Our target is a DUF5659 domain-containing protein from Bacteria, and as the name says, this is a domain of unknown function. The sequence we work with may be one domain of a longer protein. Everything I describe, structures and outcomes alike, is computed; nothing here has been measured in an assay.

The target sequence: MSNKKYAYNYDIEECNQLFKRGVFPIGCGKHNKTGNVFLVFCVSSRYLKVLNDIRFINSQGAENNRTPR

The binder is a nanobody, a single antibody domain that makes most of its contacts through three loops, CDR1, CDR2 and CDR3. Both chains are numbered sequentially, so these are not standard antibody numbers.

The starting binder sequence: QVQLQESGGGLVQPGGSLRLSCAASGDTSSVAEYGWYRQAPGHQRELVAVKFSNGATAYTESVKGRFTISRDNARKMVYLQMNSLKPEDTAVYYCNARNYKLTSGGVEKYDYWGQGTQVTVSS

Now the site. On the target, a strand runs through Y6, A7, Y8 and N9 into a loop with Y10 and D11. Beside it are helical residues, including E14, S45, Y47, L48, N52, R55 and F56, and K4 and K5 sit in a loop at the edge. So the surface mixes tyrosine rings, a greasy patch and charges of both signs. In the starting model, binder F52 in CDR2 rests on target A7 and V43, binder R98 in CDR3 pairs with target E14, and binder V107 in CDR3 lies against target Y10 and N36.

## S30N, A58G and E108R

The first candidate carries three mutations: S30N in CDR1, A58G in CDR2 and E108R in CDR3. Swapping in S30N, A58G and E108R is predicted to leave the nanobody a stronger binder of the target. All three carry forward.

The contacts don't explain why. Binder A58 sits against target V43 and L48, and G58, with no side chain to offer, only grazes them. Positions 30 and 108 have no steady target contact before or after, and binder W113 even loses its contact with target R66. The three arrive together, so none can claim the credit.

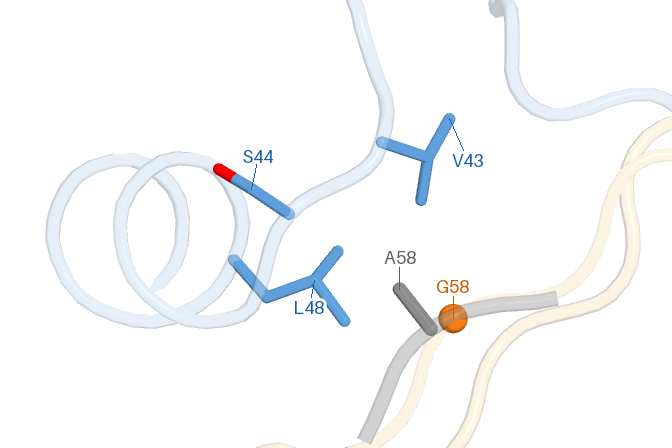
Close-up of A58G near target V43, S44 and L48, with the old side chain in gray, the new one in orange and the target's residues in blue. These views use one predicted model apiece and draw its polar contacts as dashes; a bond that most other predictions lack is treated as absent in the text.

## Y100L and G106L

The next candidate makes two mutations in CDR3, Y100L and G106L. The predicted binding outcome for the pair, with the best design so far as the point of comparison, is a wash. Neither is carried forward.

Binder Y100 lies against target Y10, and L100 just brushes it. Meanwhile the backbone of L106 picks up an H-bond to target N36, where G106 made only slight contact. Binder A56 also loses its hold on target K5. One inference is that the new H-bond roughly pays for the lost tyrosine contact, but the pair can't be separated.

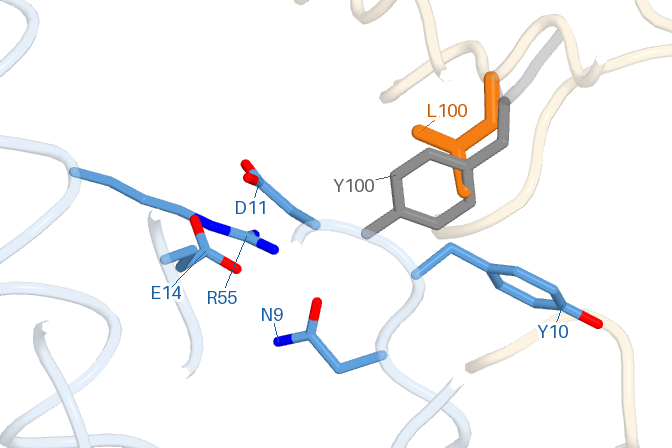
Close-up of Y100L, with target N9, Y10, D11, E14 and R55.

## F52R, L102Y and S104Q

This candidate has F52R in CDR2, with L102Y and S104Q in CDR3. Following these mutations, the nanobody is predicted to bind the target far more weakly. The best design so far stands.

Before the change, binder F52 covers target A7 and V43, L102 touches Y10, H31 and T34, and S104 just meets T34. Afterwards the model finds no docking arrangement we can trust, so there are no new contacts to read. A likely contributor is F52R, which puts a charged side chain where a greasy ring sat on greasy neighbours. The other two mutations may share the blame.

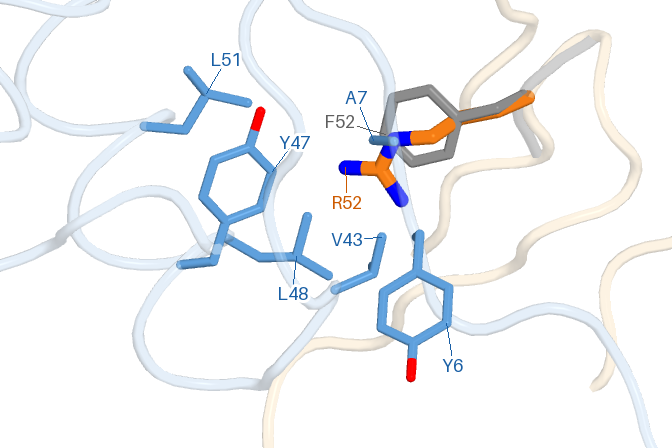
Close-up of F52R, laid onto the earlier design's pose, with target Y6, A7, V43, Y47, L48 and L51.

## F52W and Y59R

Position 52 comes round again, this time as F52W, together with Y59R, also in CDR2. Swapping in this pair is expected to leave a weaker binder of the target, by a plain margin rather than a large one. Neither mutation is kept.

W52 actually touches more of the target: A7 and V43 as before, plus Y47 and L48. But Y59 gives up its backbone H-bond to target S45, and R59 merely skims L48. The whole pose shifts, and although binder Y100 gains target D11, contacts from V50, A56 and K64 are lost. My inference is that the bulkier ring or the charged arginine disturbs the neighbours, and we can't tell which.

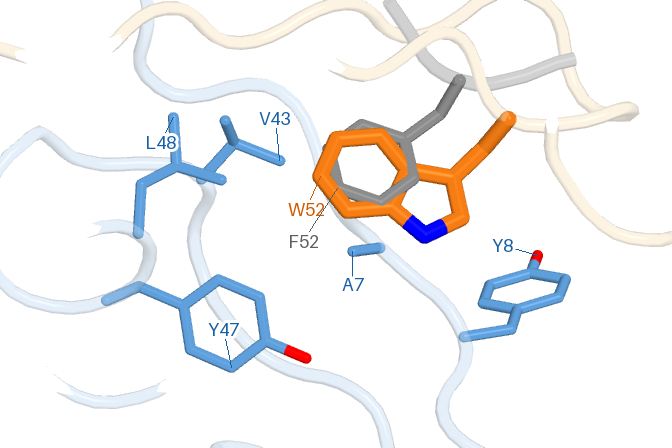
Close-up of F52W, with target A7, Y8, V43, Y47 and L48.

## G58F, Y59L and V107Q

Here we have G58F and Y59L in CDR2 and V107Q in CDR3. The computed binding outcome, against the best design so far, is a large loss. G58, Y59 and V107 all stay.

G58 only grazes target V43 and L48, Y59 makes a backbone H-bond to target S45, and V107 rests on target Y10 and N36. The candidate has no reliable predicted pose, so its own contacts are unknown. Phenylalanine is far bigger than glycine, and glutamine is more polar than valine; either could plausibly hurt, but nothing here separates them.

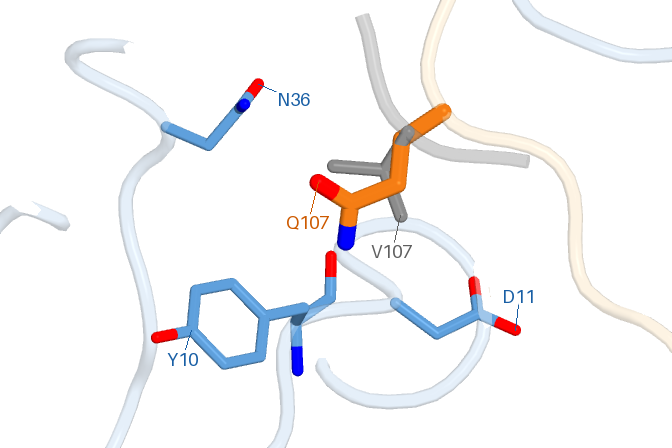
Close-up of V107Q, laid onto the earlier design's pose, with target Y10, D11 and N36.

## F52G and A56L

Two CDR2 mutations now, F52G and A56L. Following them, the nanobody is predicted to bind the target much more weakly, and the best design so far is unchanged.

F52 is the ring on target A7 and V43, while A56 is a small side chain against target K4 and K5. Again the model can't place the candidate with any confidence. Glycine removes the ring altogether, and that loss of greasy surface is a reasonable suspect. The larger leucine at 56 could matter too.

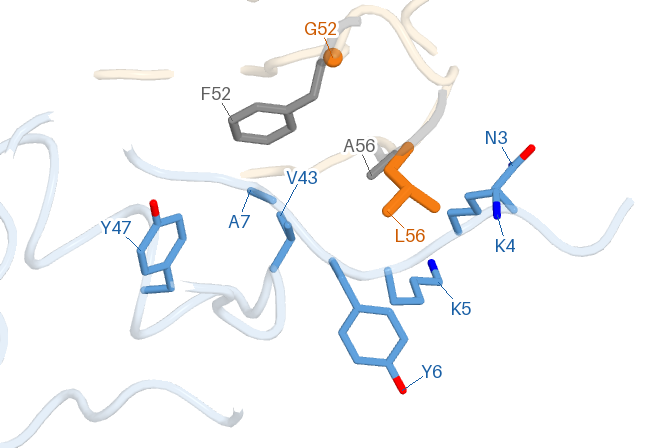
Close-up of F52G and A56L, laid onto the earlier design's pose, with target N3, K4, K5, Y6, A7, V43 and Y47.

## N54S and R98W

This candidate combines N54S in CDR2 with R98W in CDR3. Swapping in both is predicted to leave the nanobody a stronger binder of the target, and both carry forward.

S54 keeps the H-bond that N54 makes to the backbone of target Y6, and also touches Y8. At 98 the change is bigger. R98 forms a salt bridge with target E14 but sits close to target R55, which has the same charge. W98 gives up the salt bridge and still lies against R55, and binder K109 now pairs with E14 instead. A fair inference is that tryptophan keeps the contact with R55 without the repulsion, though K109 now brings some of its own. The two mutations can't be scored apart.

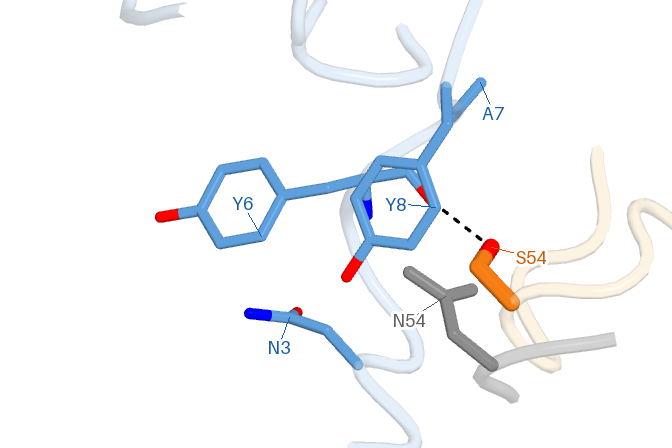
Close-up of N54S, with target N3, Y6, A7 and Y8.

## N99A

Now a single mutation, N99A in CDR3, right next to W98. Its predicted binding outcome, with the best design so far as the point of comparison, is a gain. A99 is carried forward.

For once the mutation stands alone, so the credit is clear. The reason isn't. Neither N99 nor A99 has a steady contact with the target, and no other contact changes. Alanine is smaller and less polar, but the contacts don't tell us why that should help.

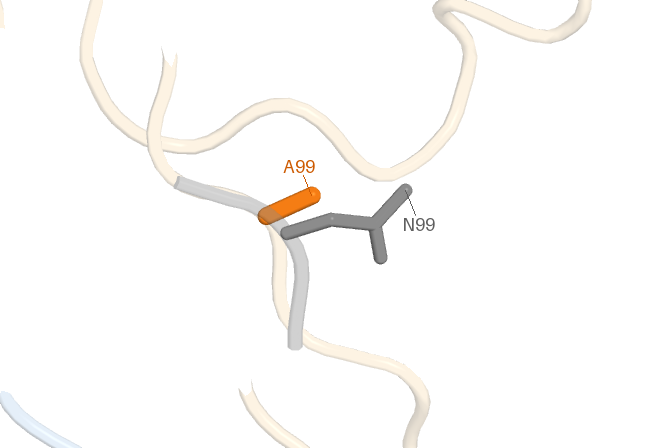
Close-up of N99A, where no target residue is close enough to be drawn.

## V107E

Another single mutation, V107E in CDR3. Following V107E, the nanobody is predicted to bind the target far more weakly. V107 stays.

V107 rests against target Y10 and N36. E107 still touches Y10 but loses N36, and its negative charge now sits close to target D11, which is negative too. Like charges repel, and that is the likely reason. Because nothing else is mutated, the predicted loss belongs to this change.

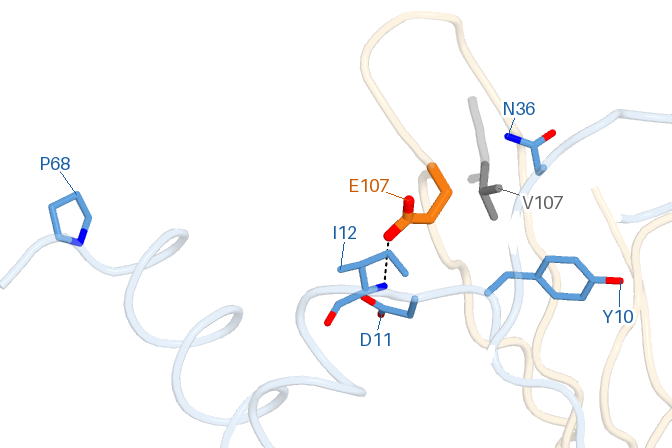
Close-up of V107E, with target Y10, D11, I12, N36 and P68.

## S54D and V107I

Both positions here are familiar: S54D in CDR2 and V107I in CDR3. Swapping in the two is expected to leave a far weaker binder of the target, so neither is kept.

S54 makes its H-bond to the backbone of target Y6, and V107 lies on target Y10 and N36. The candidate gives no dependable pose. Aspartate adds a charge, while isoleucine is greasy like valine but larger. Either might be at fault, and the contacts can't say which.

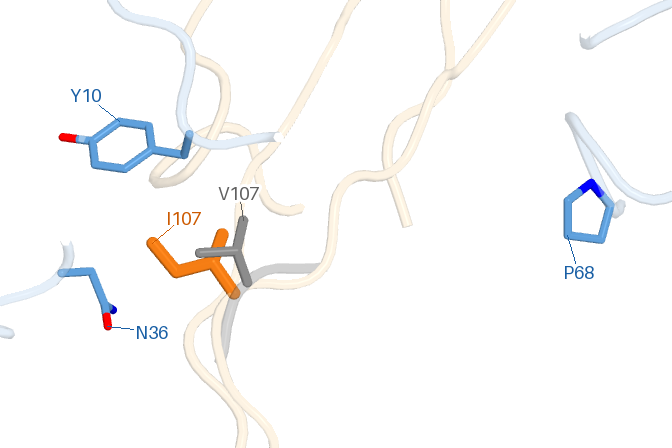
Close-up of V107I, with target Y10, N36 and P68.

## S54L and L102F

Next, S54L in CDR2 with L102F in CDR3. The predicted binding outcome for this pair, set against the best design so far, is a gain. Both mutations join the design.

S54 loses its H-bond to the backbone of target Y6, and L54 rests on target Y8 instead. L102 touches target Y10, H31, T34 and N36, while F102 keeps only N36. The pose shifts. Binder Y37 gains an H-bond to target N52 and F52 reaches Y47, but L47, E61 and Y100 each lose a contact, and E33 ends up near E14, a like charge. One inference is that greasy leucine suits the tyrosine ring of Y8. How much F102 adds is unknown.

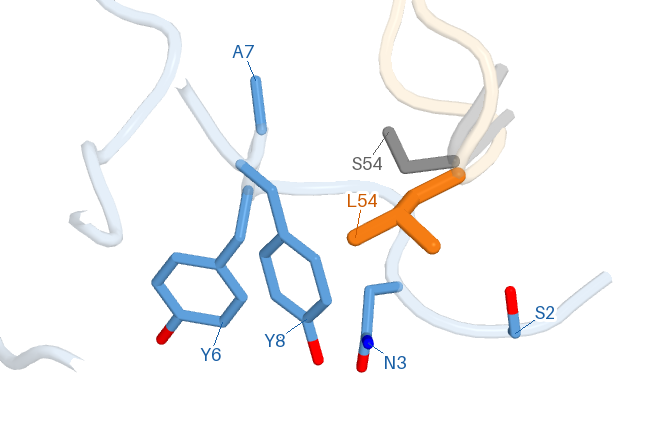
Close-up of S54L, with target S2, N3, Y6, A7 and Y8.

## W98R and R108K

Two CDR3 mutations, W98R and R108K. The first restores the starting residue at 98. Following them, the nanobody is predicted to bind the target far more weakly, and W98 and R108 remain.

W98 lies on target R55. R98 regains the salt bridge with target E14, but it also sits near R55 with the same charge and no longer rests on it. K108 loses even the light touch R108 has on target D11. The pose shifts, and H-bonds from binder Y37 and Y100 disappear. Repulsion between R98 and R55 is a sensible suspect, though R108K comes along with it.

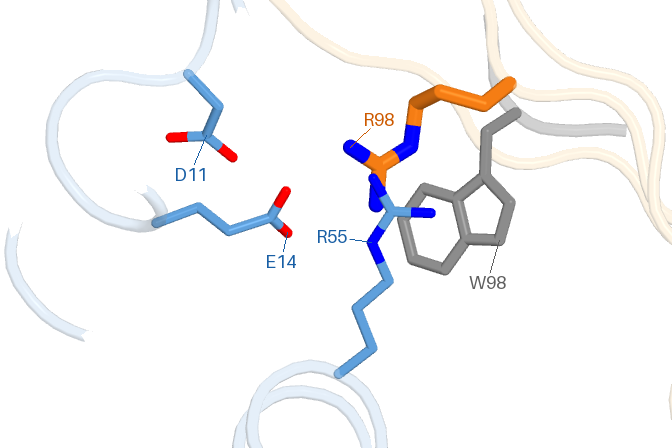
Close-up of W98R, with target D11, E14 and R55.

## T57I and Y100F

This candidate pairs T57I in CDR2 with Y100F in CDR3. Swapping in both is predicted to leave a much weaker binder of the target, and neither is carried forward.

In the best design so far, the Y100 side chain H-bonds to the backbone of target Y8 and Y10 and also rests on Y10. F100 keeps the ring contact but has no hydroxyl, so the H-bonds go. That is a plausible cause. T57 has only a faint touch on target K4 and V43, and I57 keeps just V43. Binder Y37 also loses its H-bond to N52, so Y100F can't take all the blame.

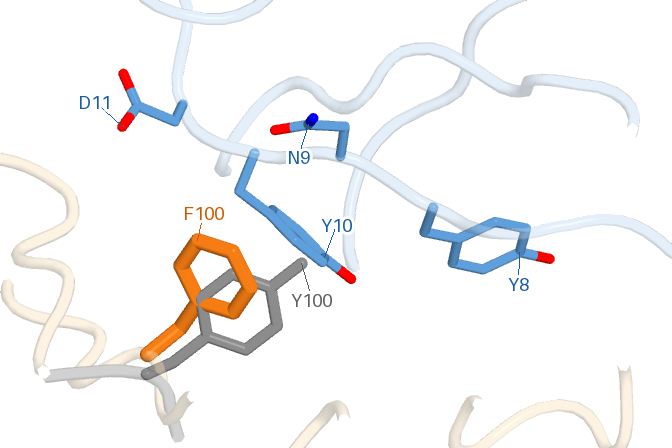
Close-up of Y100F, with target Y8, N9, Y10 and D11.

## L54V and F102W

Now L54V in CDR2 and F102W in CDR3, both conservative on paper. The computed binding outcome, compared with the best design so far, is a large loss. L54 and F102 stay.

The contacts don't explain it. V54 still rests on target Y8. W102 keeps target N36 and adds Y10, and binder E61 even gains an H-bond to target S45. Valine is smaller than leucine and tryptophan larger than phenylalanine, so size may matter at one position or both, but that is only a guess.

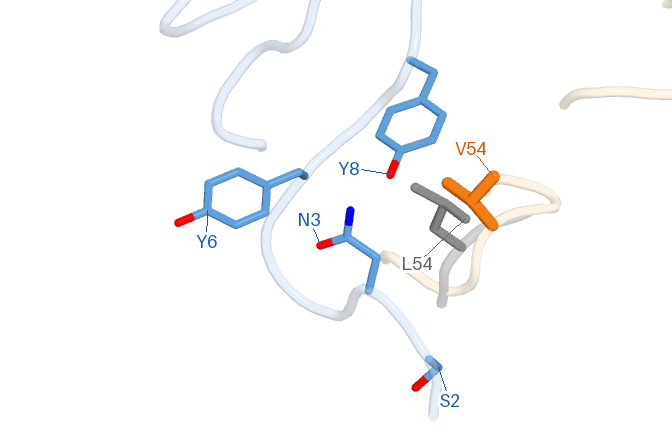
Close-up of L54V, with target S2, N3, Y6 and Y8.

## L54G, W98R and F102L

Three mutations here: L54G in CDR2, with W98R and F102L in CDR3. Following them, the nanobody is predicted to bind the target far more weakly. None is kept.

G54 has no side chain for target Y8, though its backbone H-bonds with that of Y6. R98 pairs with target D11 and E14 and still lies on R55, again with like charges close. L102 trades N36's side of the contact for G35, plus a backbone H-bond to N36. The pose shifts, and binder V50 loses target L48. Losing leucine's greasy surface on Y8 is one likely cost among several.

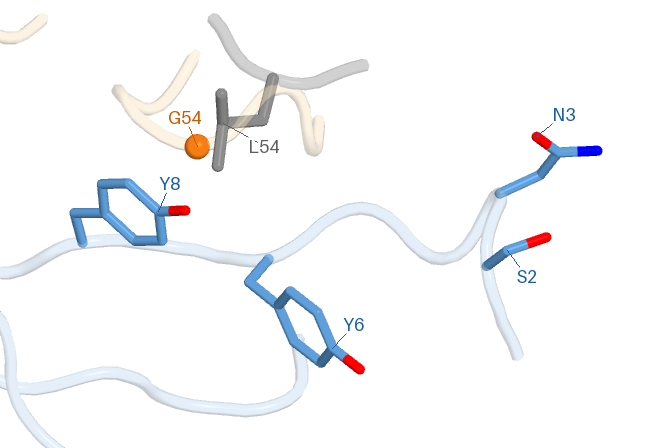
Close-up of L54G, with target S2, N3, Y6 and Y8.

## A56V and Y100F

A56V in CDR2 now joins Y100F in CDR3. Swapping in the pair is expected to leave a far weaker binder of the target, so A56 and Y100 remain.

A56 sits against target K4, K5 and V43, and Y100 makes its side-chain H-bonds to the backbone of Y8 and Y10. The candidate has no pose worth trusting. Phenylalanine can't make those H-bonds, which may contribute, and valine is bulkier than alanine. The two effects stay tangled.

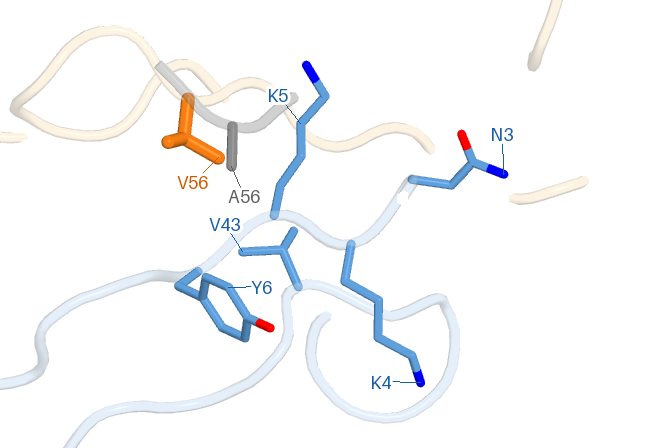
Close-up of A56V, with target N3, K4, K5, Y6 and V43.

## L54W, Y100D and D111V

This one takes L54W in CDR2, with Y100D and D111V in CDR3. The predicted binding outcome, against the best design so far, is a large loss, and all three are dropped.

W54 looks busy: it touches target A7 and Y8, and its side chain H-bonds to the backbone of Y6. But D100 has no steady contact where Y100 had both ring and H-bonds, and V111 loses D111's H-bond to target T67. I infer that the lost polar contacts and the missing ring outweigh what W54 gains.

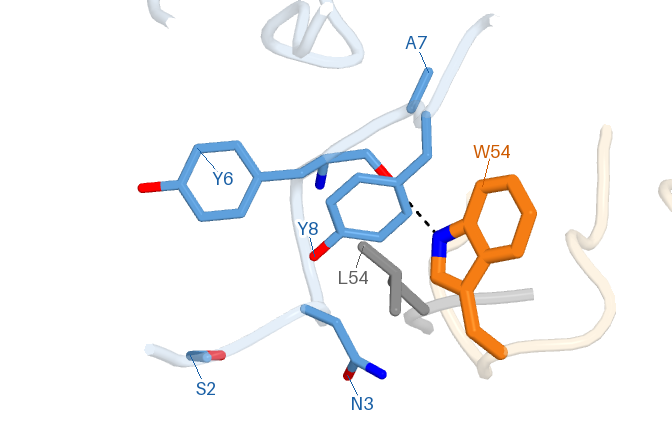
Close-up of L54W, with target S2, N3, Y6, A7 and Y8.

## E33M and F52Y

Next, E33M in CDR1 with F52Y in CDR2. Following these mutations, the nanobody is predicted to bind the target far more weakly. E33 and F52 stay.

E33 forms a salt bridge with target R55, despite sitting near E14. F52 now covers target A7, V43, Y47 and L48. No trustworthy pose comes back. Methionine has no charge to pair with R55, a likely cost, and tyrosine puts a polar hydroxyl on the ring in a mostly greasy patch. We can't divide the loss between them.

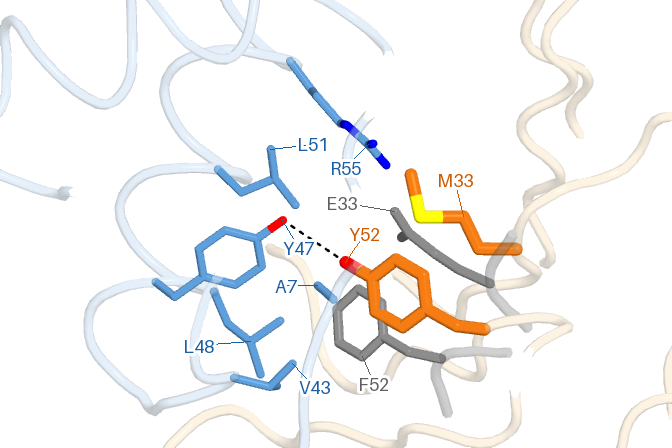
Close-up of F52Y and E33M, with target A7, V43, Y47, L48, L51 and R55.

## G58D, F102Y and D111S

Here the mutations are G58D in CDR2, with F102Y and D111S in CDR3. Swapping in all three is predicted to leave a far weaker binder of the target, and none is carried forward.

G58 barely meets target L48, F102 rests on target N36, and D111 H-bonds to target T67. The model offers no convincing pose for the candidate. Aspartate brings both bulk and charge to a spot held by glycine, which is a plausible problem, but the other two changes could matter as much.

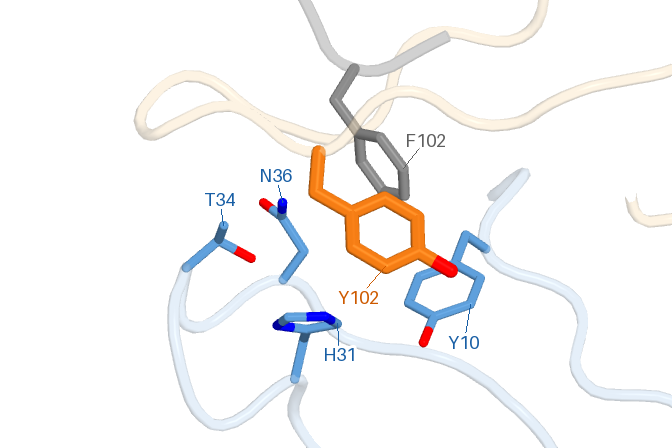
Close-up of F102Y, with target Y10, H31, T34 and N36.

## Where the design stands

The overall best is the candidate that brought in S54L and L102F. Relative to the start it carries S30N, N54L, A58G, R98W, N99A, L102F and E108R, and it is predicted to bind far more strongly than the starting nanobody.

The final binder sequence: QVQLQESGGGLVQPGGSLRLSCAASGDTSNVAEYGWYRQAPGHQRELVAVKFSLGATGYTESVKGRFTISRDNARKMVYLQMNSLKPEDTAVYYCNAWAYKFTSGGVRKYDYWGQGTQVTVSS

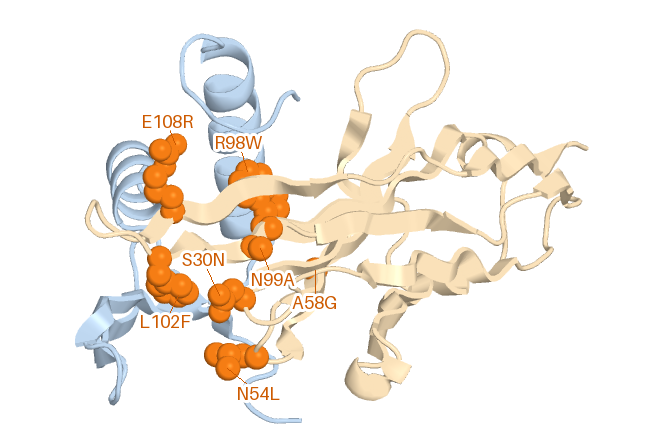
The whole final complex, with the target in pale blue, the binder in pale orange, and the side chains that differ from the start as orange spheres.

## What this target wants from a binder

The predictions favor a greasy centre in CDR2. Keep phenylalanine at 52, over target A7, V43, Y47 and L48; arginine, tryptophan, glycine and tyrosine all come out worse, though always with a companion mutation. Leucine at 54, against target Y8, belongs to the best design, while valine, glycine and tryptophan there sit in losing combinations. Keep 56 and 58 small, as alanine and glycine, since every larger residue tried in their place comes with a large predicted loss.

In CDR3, the predictions favor valine at 107 against target Y10. Glutamate there is the clearest thing to avoid, because it was tested alone, near target D11. Favor tryptophan over arginine at 98, facing target R55, and alanine at 99, a gain that stands alone but lacks an explanation. Phenylalanine at 102 is the favored choice, with its own share unproven.

Keep tyrosine at 100 for its ring and its H-bonds to the target's backbone. Leucine there, alongside G106L, was neutral in an earlier design, but phenylalanine and aspartate fall in heavy losses later on. Holding E33 for target R55 and D111 for target T67 also looks prudent, though neither was tested alone.

More broadly, place charges with care, because this site holds both signs close together. And don't judge a mutation by how much it touches: several candidates here gain contacts and are still predicted to bind worse.